The target is the XisI protein from Cyanophyceae.

Target sequence: MNGYHKQRVHGCLIHIDIINDKVWIQRDGTKTGIANELVSAGIPKDRIVLAFHPVNVRLYTDFAIA

Starting nanobody (VHH), numbered sequentially along the chain: EVQLVESGGGVVQPGGSLRLSCAASGFSLDDYDMYWYRQAAGIERELIAAILVEGIETYVDSVKGRFTISRDNSENTMYLQMNSLRAEDTGLYYCARGDGYGGEDYDEDAVSSWGQGTLVTVSS

This is the structural model for those sequences.
């Protein structure tokens, strides 16, 4: 596991990889969302993959598909 | 017991508007990914809009700019505001519950609960 626990209530787990210069969020058990925090910190949406959401949902966001 | 009850469907002319509601009970709506699906006659249900736990909204291309998903957590109700309706929007509209936040072994591709559907007819 390459992350940290933000919340214990639901066994929260964060797992992020850097792949091909993009941030892959593989697990995000937080309610506020790590992707939202990264965007607020200045990371472009097209450099973030919401890998923990279903592909059919991911396809229609402003975030990177892969 | 988890229940989803859709309402607000009806008959409307092309170019018109409707607002659908999905009243949820048995769970807190803001803890789950929530979806609207549409089923036209002779076709499988298709995802048309989602509001994710972290607040990200997504729409398929055919409804983007015309439909707006939202939720009111104090009423435990999700909405779909449908503007500029077209004949092609005719169908049965379902709300659906997806994954909750904090779960690791939840099937991320599975809908866990469905409503009964509300019929939208767009005709002159």

All structures and changes in binding here are computed predictions, not measurements.

## Step 1

Carrying V53Q, the binder forms a predicted interaction that roughly matches the starting one. Neither valine nor glutamine at this CDR2 position gives a reliable placement on the target, and the starting sequence remains the working design.

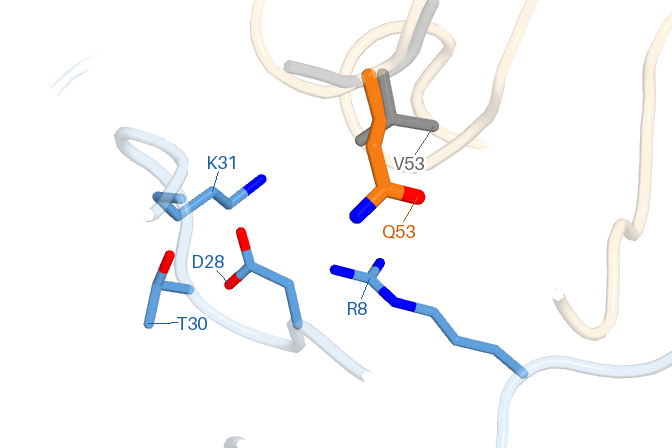
V53Q, with the old side chain gray, the new one orange, and target R8, D28, T30 and K31 blue. Dashes in these pictures mark polar contacts in a single prediction; the text counts only contacts that most of the models share.

## Step 2

Next come E57L, Y59I and E104L, and the prediction is enhanced binding. The previously unplaced binder settles into position: in CDR2, L57 grazes target Y60 and T61 and I59 grazes target Y60, while L104 in CDR3 brushes target C12 and R27. Such light contacts hardly explain the gain, though shedding negative charge may help. All three substitutions enter the working design.

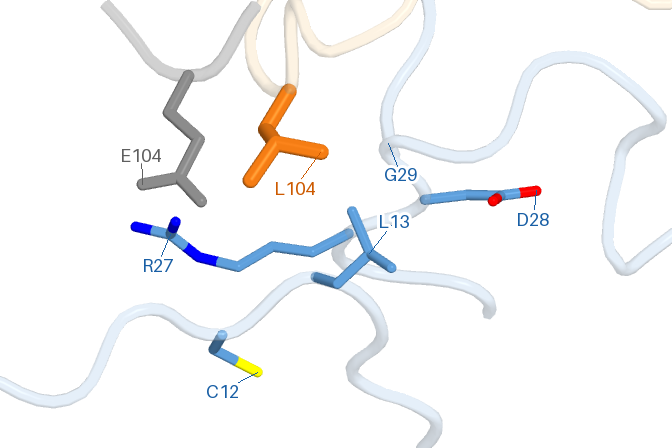
E104L near target C12 and R27, with the old binder overlaid on the new pose.

## Step 3

The D30Q variant loses predicted strength against the working design. D30 in CDR1 forms a salt bridge with target K31; with glutamine, the binder's placement becomes uncertain. A neutral amide cannot replace that ion pair, so the charge probably matters.

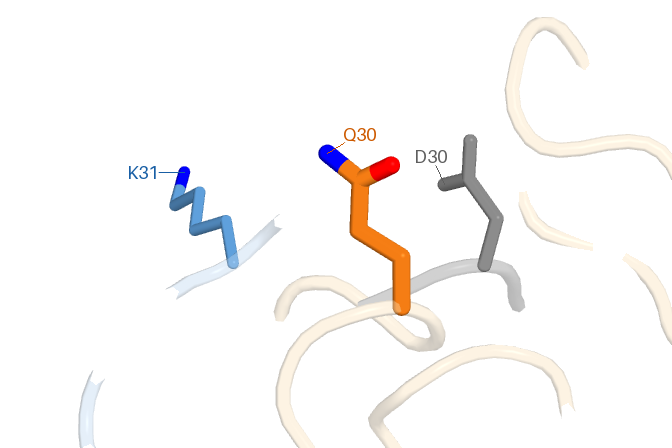
D30Q beside target K31.

## Step 4

As modelled, D30Y, L52N and V53E appear to compromise binding severely. They remove the salt bridge to target K31, put a polar group where L52 rests against target H53 and V57, and replace a valine that skims target K31. No dependable pose remains, and the blame cannot be divided.

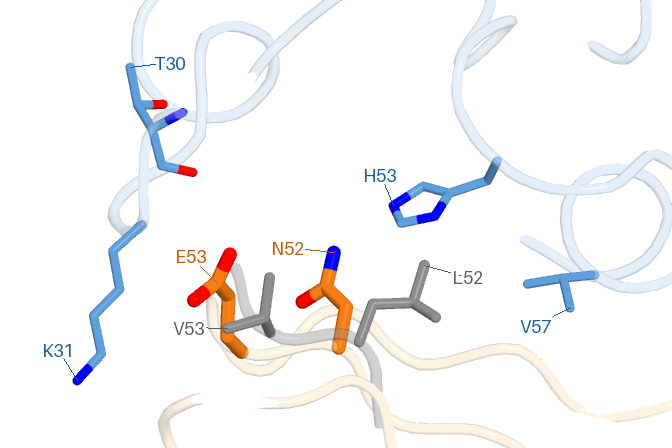
L52N and V53E overlaid on the earlier pose, near target K31, H53 and V57.

## Step 5

With I56L, I59L and Y106F, the binder is predicted to interact far more weakly. In the working design, I56 nestles against target L50, T61 and F63, whereas I59 and Y106 only brush target Y60 and F52, respectively. The variant has no settled position. The hydrophobic patch may need isoleucine's particular shape, although I56L is not tested alone.

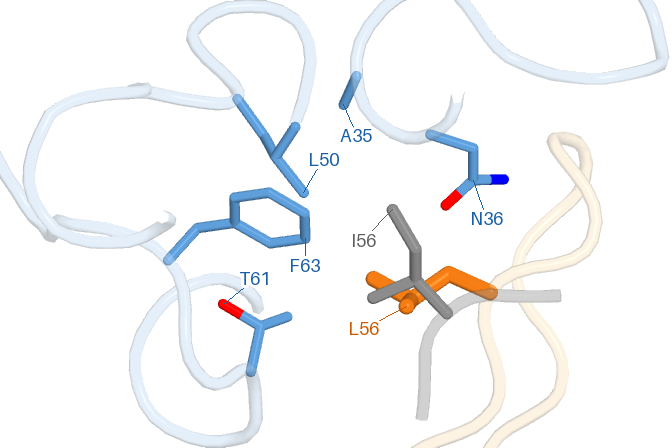
I56L among target L50, T61 and F63.

## Step 6

For T58N, Y101V and L104V, the prediction is sharply reduced binding. Beforehand, T58 lies against target Y60 and hydrogen-bonds to the backbone of target V57 and Y60, Y101 in CDR3 covers target T30 and K31, and L104 makes only glancing contact. Afterwards the pose is uncertain, perhaps partly because valine lacks tyrosine's reach.

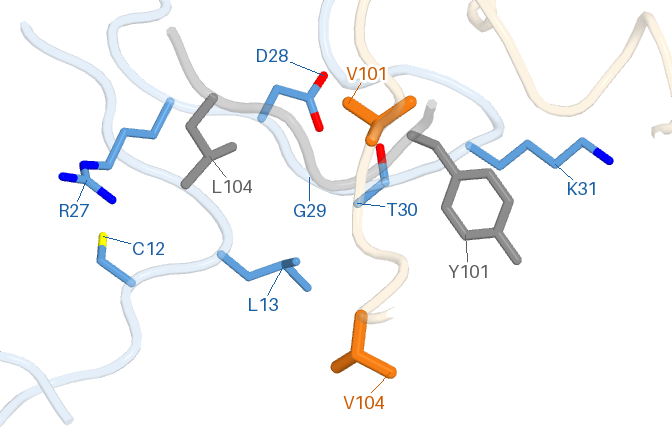
Y101V and L104V overlaid on the earlier pose, near target C12, R27, T30 and K31.

## Step 7

The modelled interaction loses strength with Y35R, G102E and Y106N. Binder Y35 and Y106 lightly touch target V57 and F52, respectively, and G102 shares a backbone hydrogen bond with target G29. The variant cannot be placed reliably; new charges beside the interface are one possible cause.

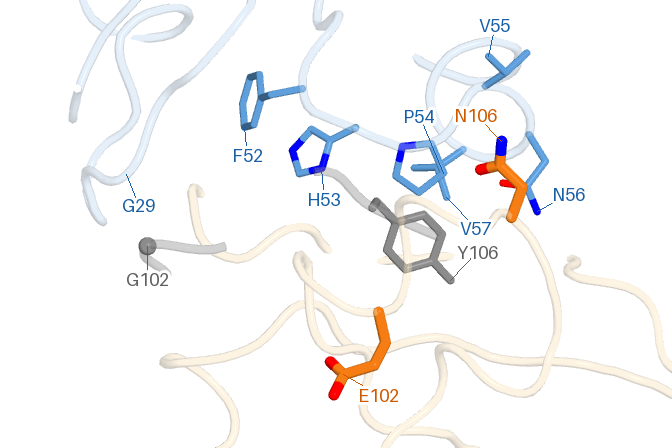
Y106N and G102E overlaid on the earlier pose, near target G29 and F52.

## Step 8

By prediction, D31E, D33I and Y106H appear to damage binding badly. D31 in CDR1 also forms a salt bridge with target K31, while D33 grazes target H53 and Y106 grazes target F52. Glutamate keeps the charge but lengthens the side chain, and isoleucine removes a polar group. With no trustworthy new pose, the cause stays open.

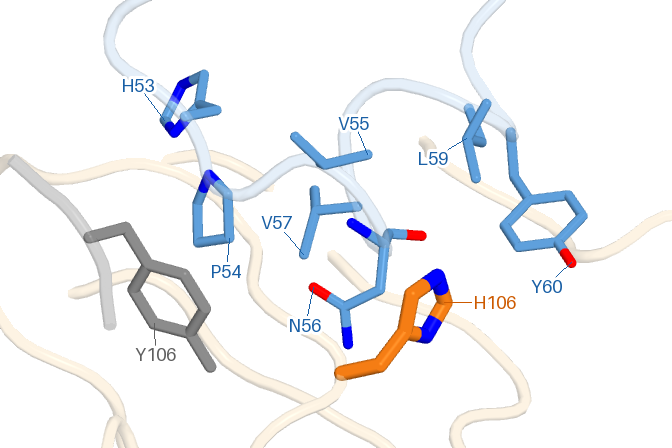
Y106H overlaid on the earlier pose, near target H53, P54 and V57.

## Step 9

Carrying E54L, G102S and E108A, the binder has a far weaker predicted interaction and no clear placement. E54 in CDR2 fits against target G33 and H53, hydrogen-bonds to that histidine, and makes a backbone hydrogen bond to target N36. Leucine's side chain cannot hydrogen-bond, making it a plausible culprit. Binder E108 has no lasting contact, but G102S might also disturb the bond to target G29.

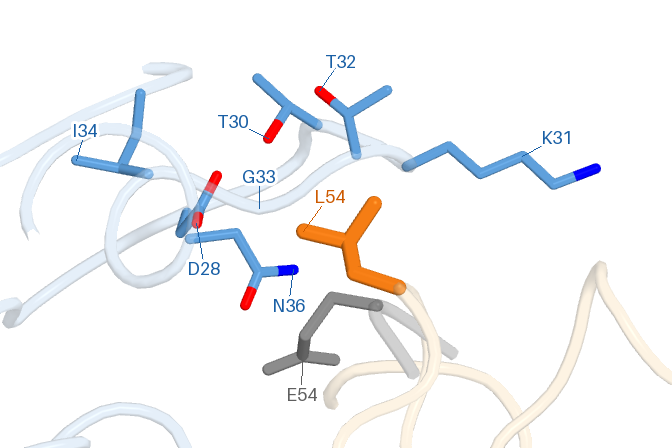
E54L overlaid on the earlier pose, near target G33 and N36.

## Step 10

Next are D30K, T58V and Y106F, predicted to reduce binding. Lysine puts a like charge beside target K31, valine lacks the hydroxyl that T58 offers the target backbone, and phenylalanine alters a marginal contact with target F52. The pose becomes unreliable. Losing the aspartate could be enough, given step 3.

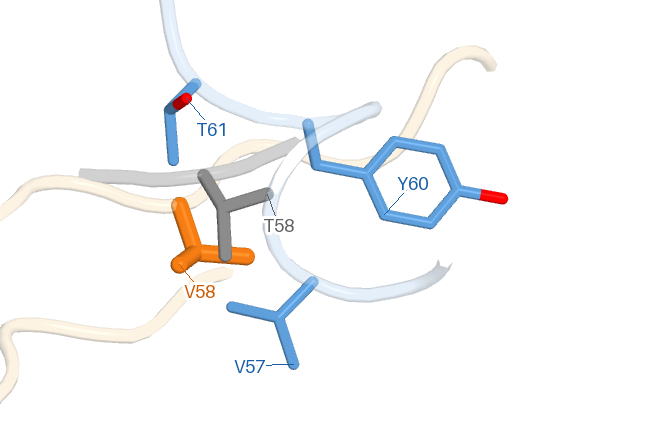
T58V beside target V57, Y60 and T61.

## Step 11

The variant with I59Y, G103Y and L104D keeps about the same predicted strength. Binder Y59 still skims target Y60, and D104 still skims target R27. Y103 brushes target H5, K6, R8 and C12, where glycine has no regular partner. Binder Y35 settles onto target V57 as I56 leaves target T61. These peripheral positions seem tolerant, but the substitutions are not kept.

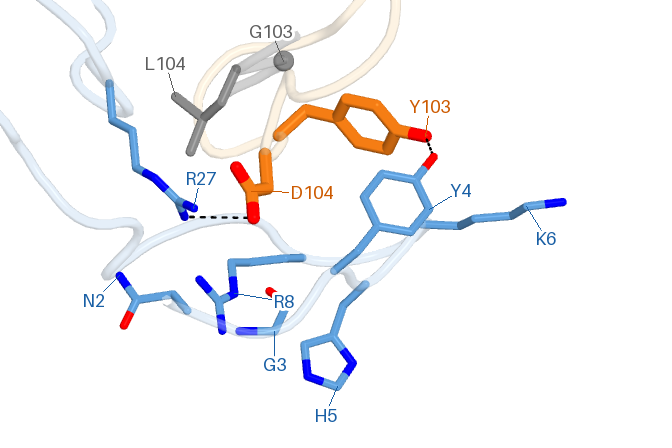
L104D and G103Y near target H5, K6, R8 and R27.

## Step 12

In the prediction, E54R appears to compromise binding heavily. A long, positive side chain replaces the glutamate that fits against target G33 and hydrogen-bonds to target H53, and no convincing pose survives. This substitution isolates binder position 54 and, with step 9, suggests that it needs glutamate's size and hydrogen-bond acceptor.

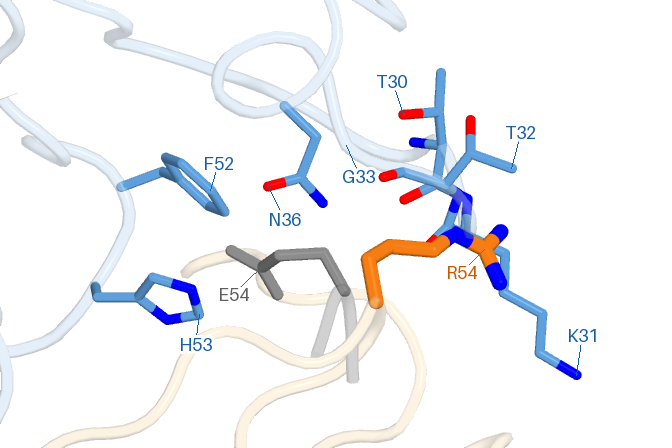
E54R overlaid on the earlier pose, near target G33, N36 and H53.

## Step 13

With L29I, D99N and G102Q, the binder forms a stronger predicted interaction, and this becomes the working design. Binder positions 29 and 99 make no persistent contact before or after, and Q102 retains the backbone hydrogen bond with target G29. Binder Y35 now rests on target V57, but that also happens in step 11 without a net gain, so the contacts leave the improvement unexplained.

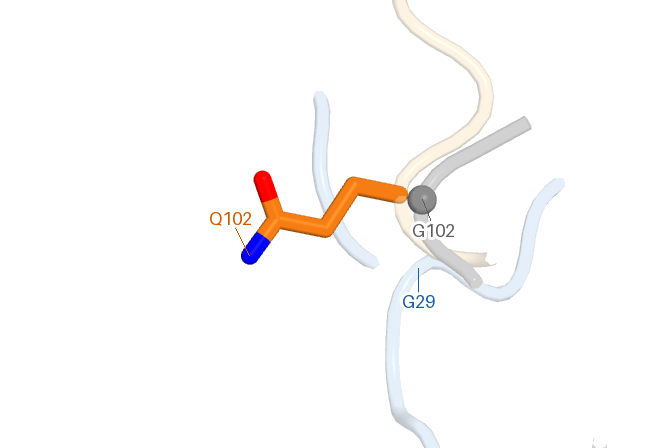
G102Q beside target G29.

## Step 14

For D107N, the prediction is essentially unchanged binding. Neither residue at this CDR3 position steadily engages the target, which probably makes its charge unimportant. The working design keeps D107.

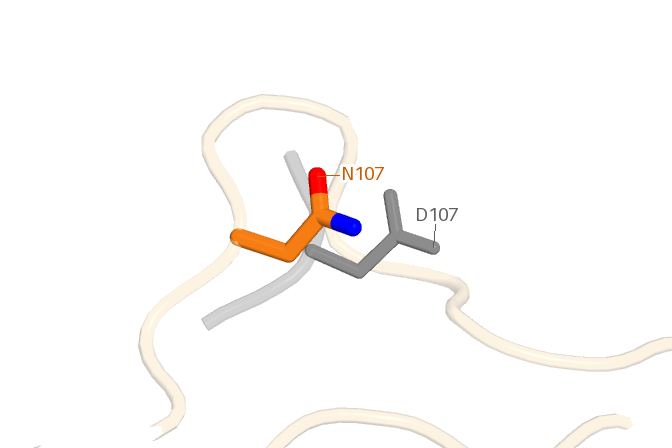
D107N, with no target residue close enough to draw.

## Step 15

The T58I variant loses predicted strength. In the current working design, T58 simply leans on target Y60. Isoleucine also reaches target T61, and framework L47 meets target Y60, but binder I56 loses target T61. The extra bulk may displace a better-fitting neighbour, so added contact need not help.

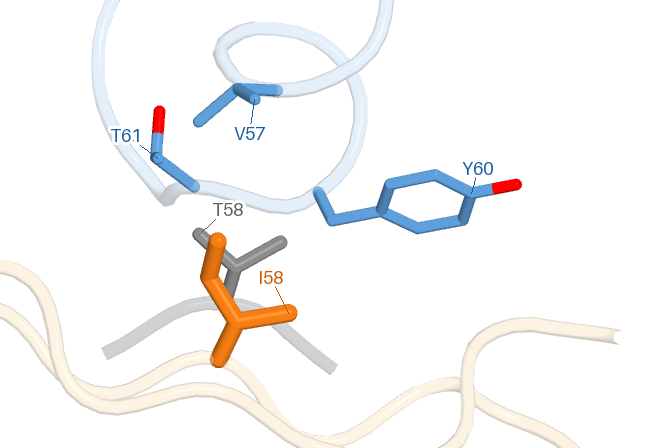
T58I beside target V57, Y60 and T61.

## Step 16

As computed, I59Y, Y101G and Q102G appear to weaken binding. Binder position 59 still grazes target Y60, but G101 abandons target T30 and K31, and the backbone bond from position 102 shifts from target G29 to D28. Binder E54 and I56 lose target G33 and T61, respectively, although T58 gains contact and a hydrogen bond with target T61. Since Y59 and G102 are tolerated earlier, the missing Y101 ring is the likeliest cause.

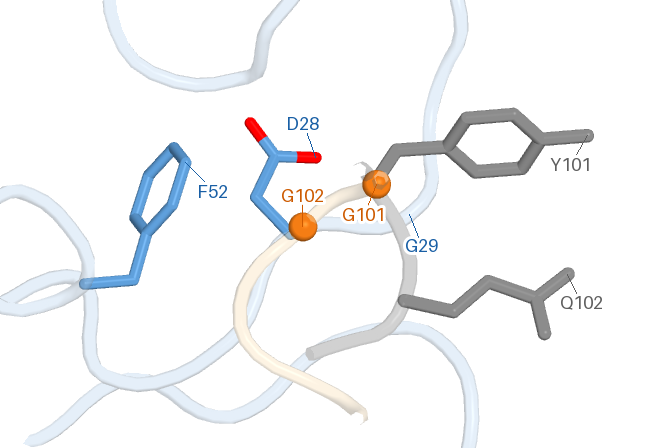
Q102G and Y101G near target D28, G29 and F52, with the old binder overlaid on the new pose.

## Step 17

Carrying T58A, the binder forms a far stronger predicted interaction, and the substitution joins the working design. Alanine keeps the contact with target Y60, and neighbouring I59 gains a backbone-to-backbone hydrogen bond with that same residue. A smaller side chain plausibly lets the backbones approach. This fits the loss with isoleucine and, less directly, the combinations containing asparagine or valine here.

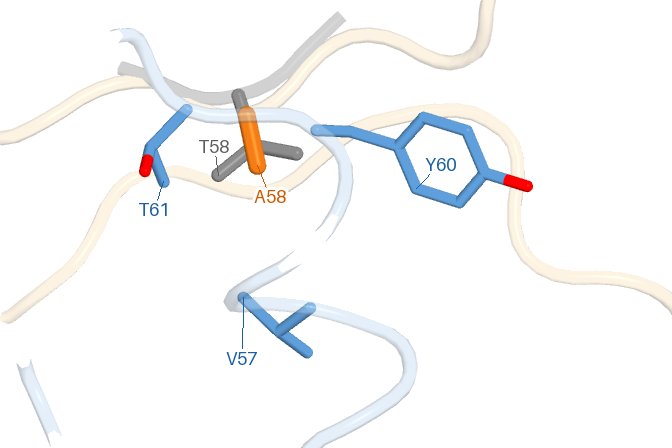
T58A beside target V57, Y60 and T61.

## Step 18

For V53Y, I56W and L104Y, the prediction is greatly reduced binding. Y53 keeps valine's contact with target K31 and adds target F52, H53 and a hydrogen bond to the D28 backbone. Y104 brushes target F52 where leucine now has no steady partner, and binder D105 forms a salt bridge with target R27.

However, W56 trades target L50 and T61 for A35, N36, V39 and K45, retaining only F63. Binder L52 also loses target V57, and E54 loses target G33. The larger rings together probably disrupt the fit of CDR2.

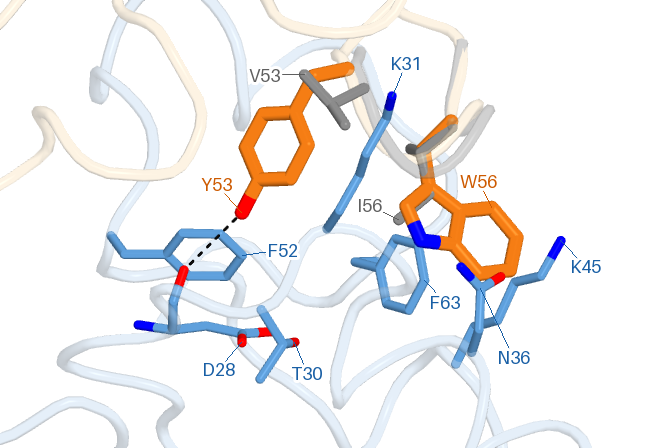
I56W and V53Y near target D28, K31, N36, K45, F52 and F63.

## The resulting design

The best design comes from step 17 and is predicted to bind far better than the start. It carries L29I, E57L, T58A, Y59I, D99N, G102Q and E104L.

Final sequence: EVQLVESGGGVVQPGGSLRLSCAASGFSIDDYDMYWYRQAAGIERELIAAILVEGILAIVDSVKGRFTISRDNSENTMYLQMNSLRAEDTGLYYCARGNGYQGLDYDEDAVSSWGQGTLVTVSS

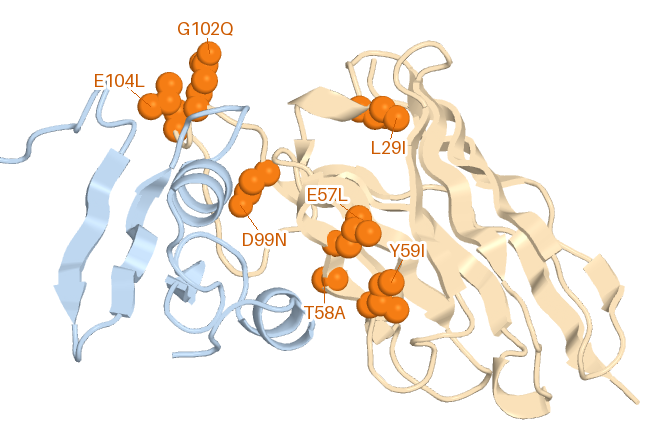
The final complex, with the target pale blue, the binder pale orange, and side chains that differ from the start as orange spheres.

## What the target wants

The predictions favor an interface centred on CDR2. Binder position 54 suits glutamate, hydrogen-bonded to target H53. Position 58 suits a small alanine against target Y60, with the backbone of binder I59 bonded alongside. On the less direct evidence of combined substitutions, they also favor hydrophobic L52 against target H53 and V57, and I56 against target L50, T61 and F63.

Around this core, the favored design meets target K31 with acidic D30 and D31, flanked by V53 and aromatic Y101. Binder D33 hydrogen-bonds to target H53, and the Q102 backbone to target G29. Binder Y35 and L47 cover target V57, while framework V60 and D61 lie against target Y60.

The predictions argue against neutralizing or reversing the charge at binder positions 30 and 54, enlarging position 58, removing the ring at 101, or crowding CDR2 with large aromatic side chains.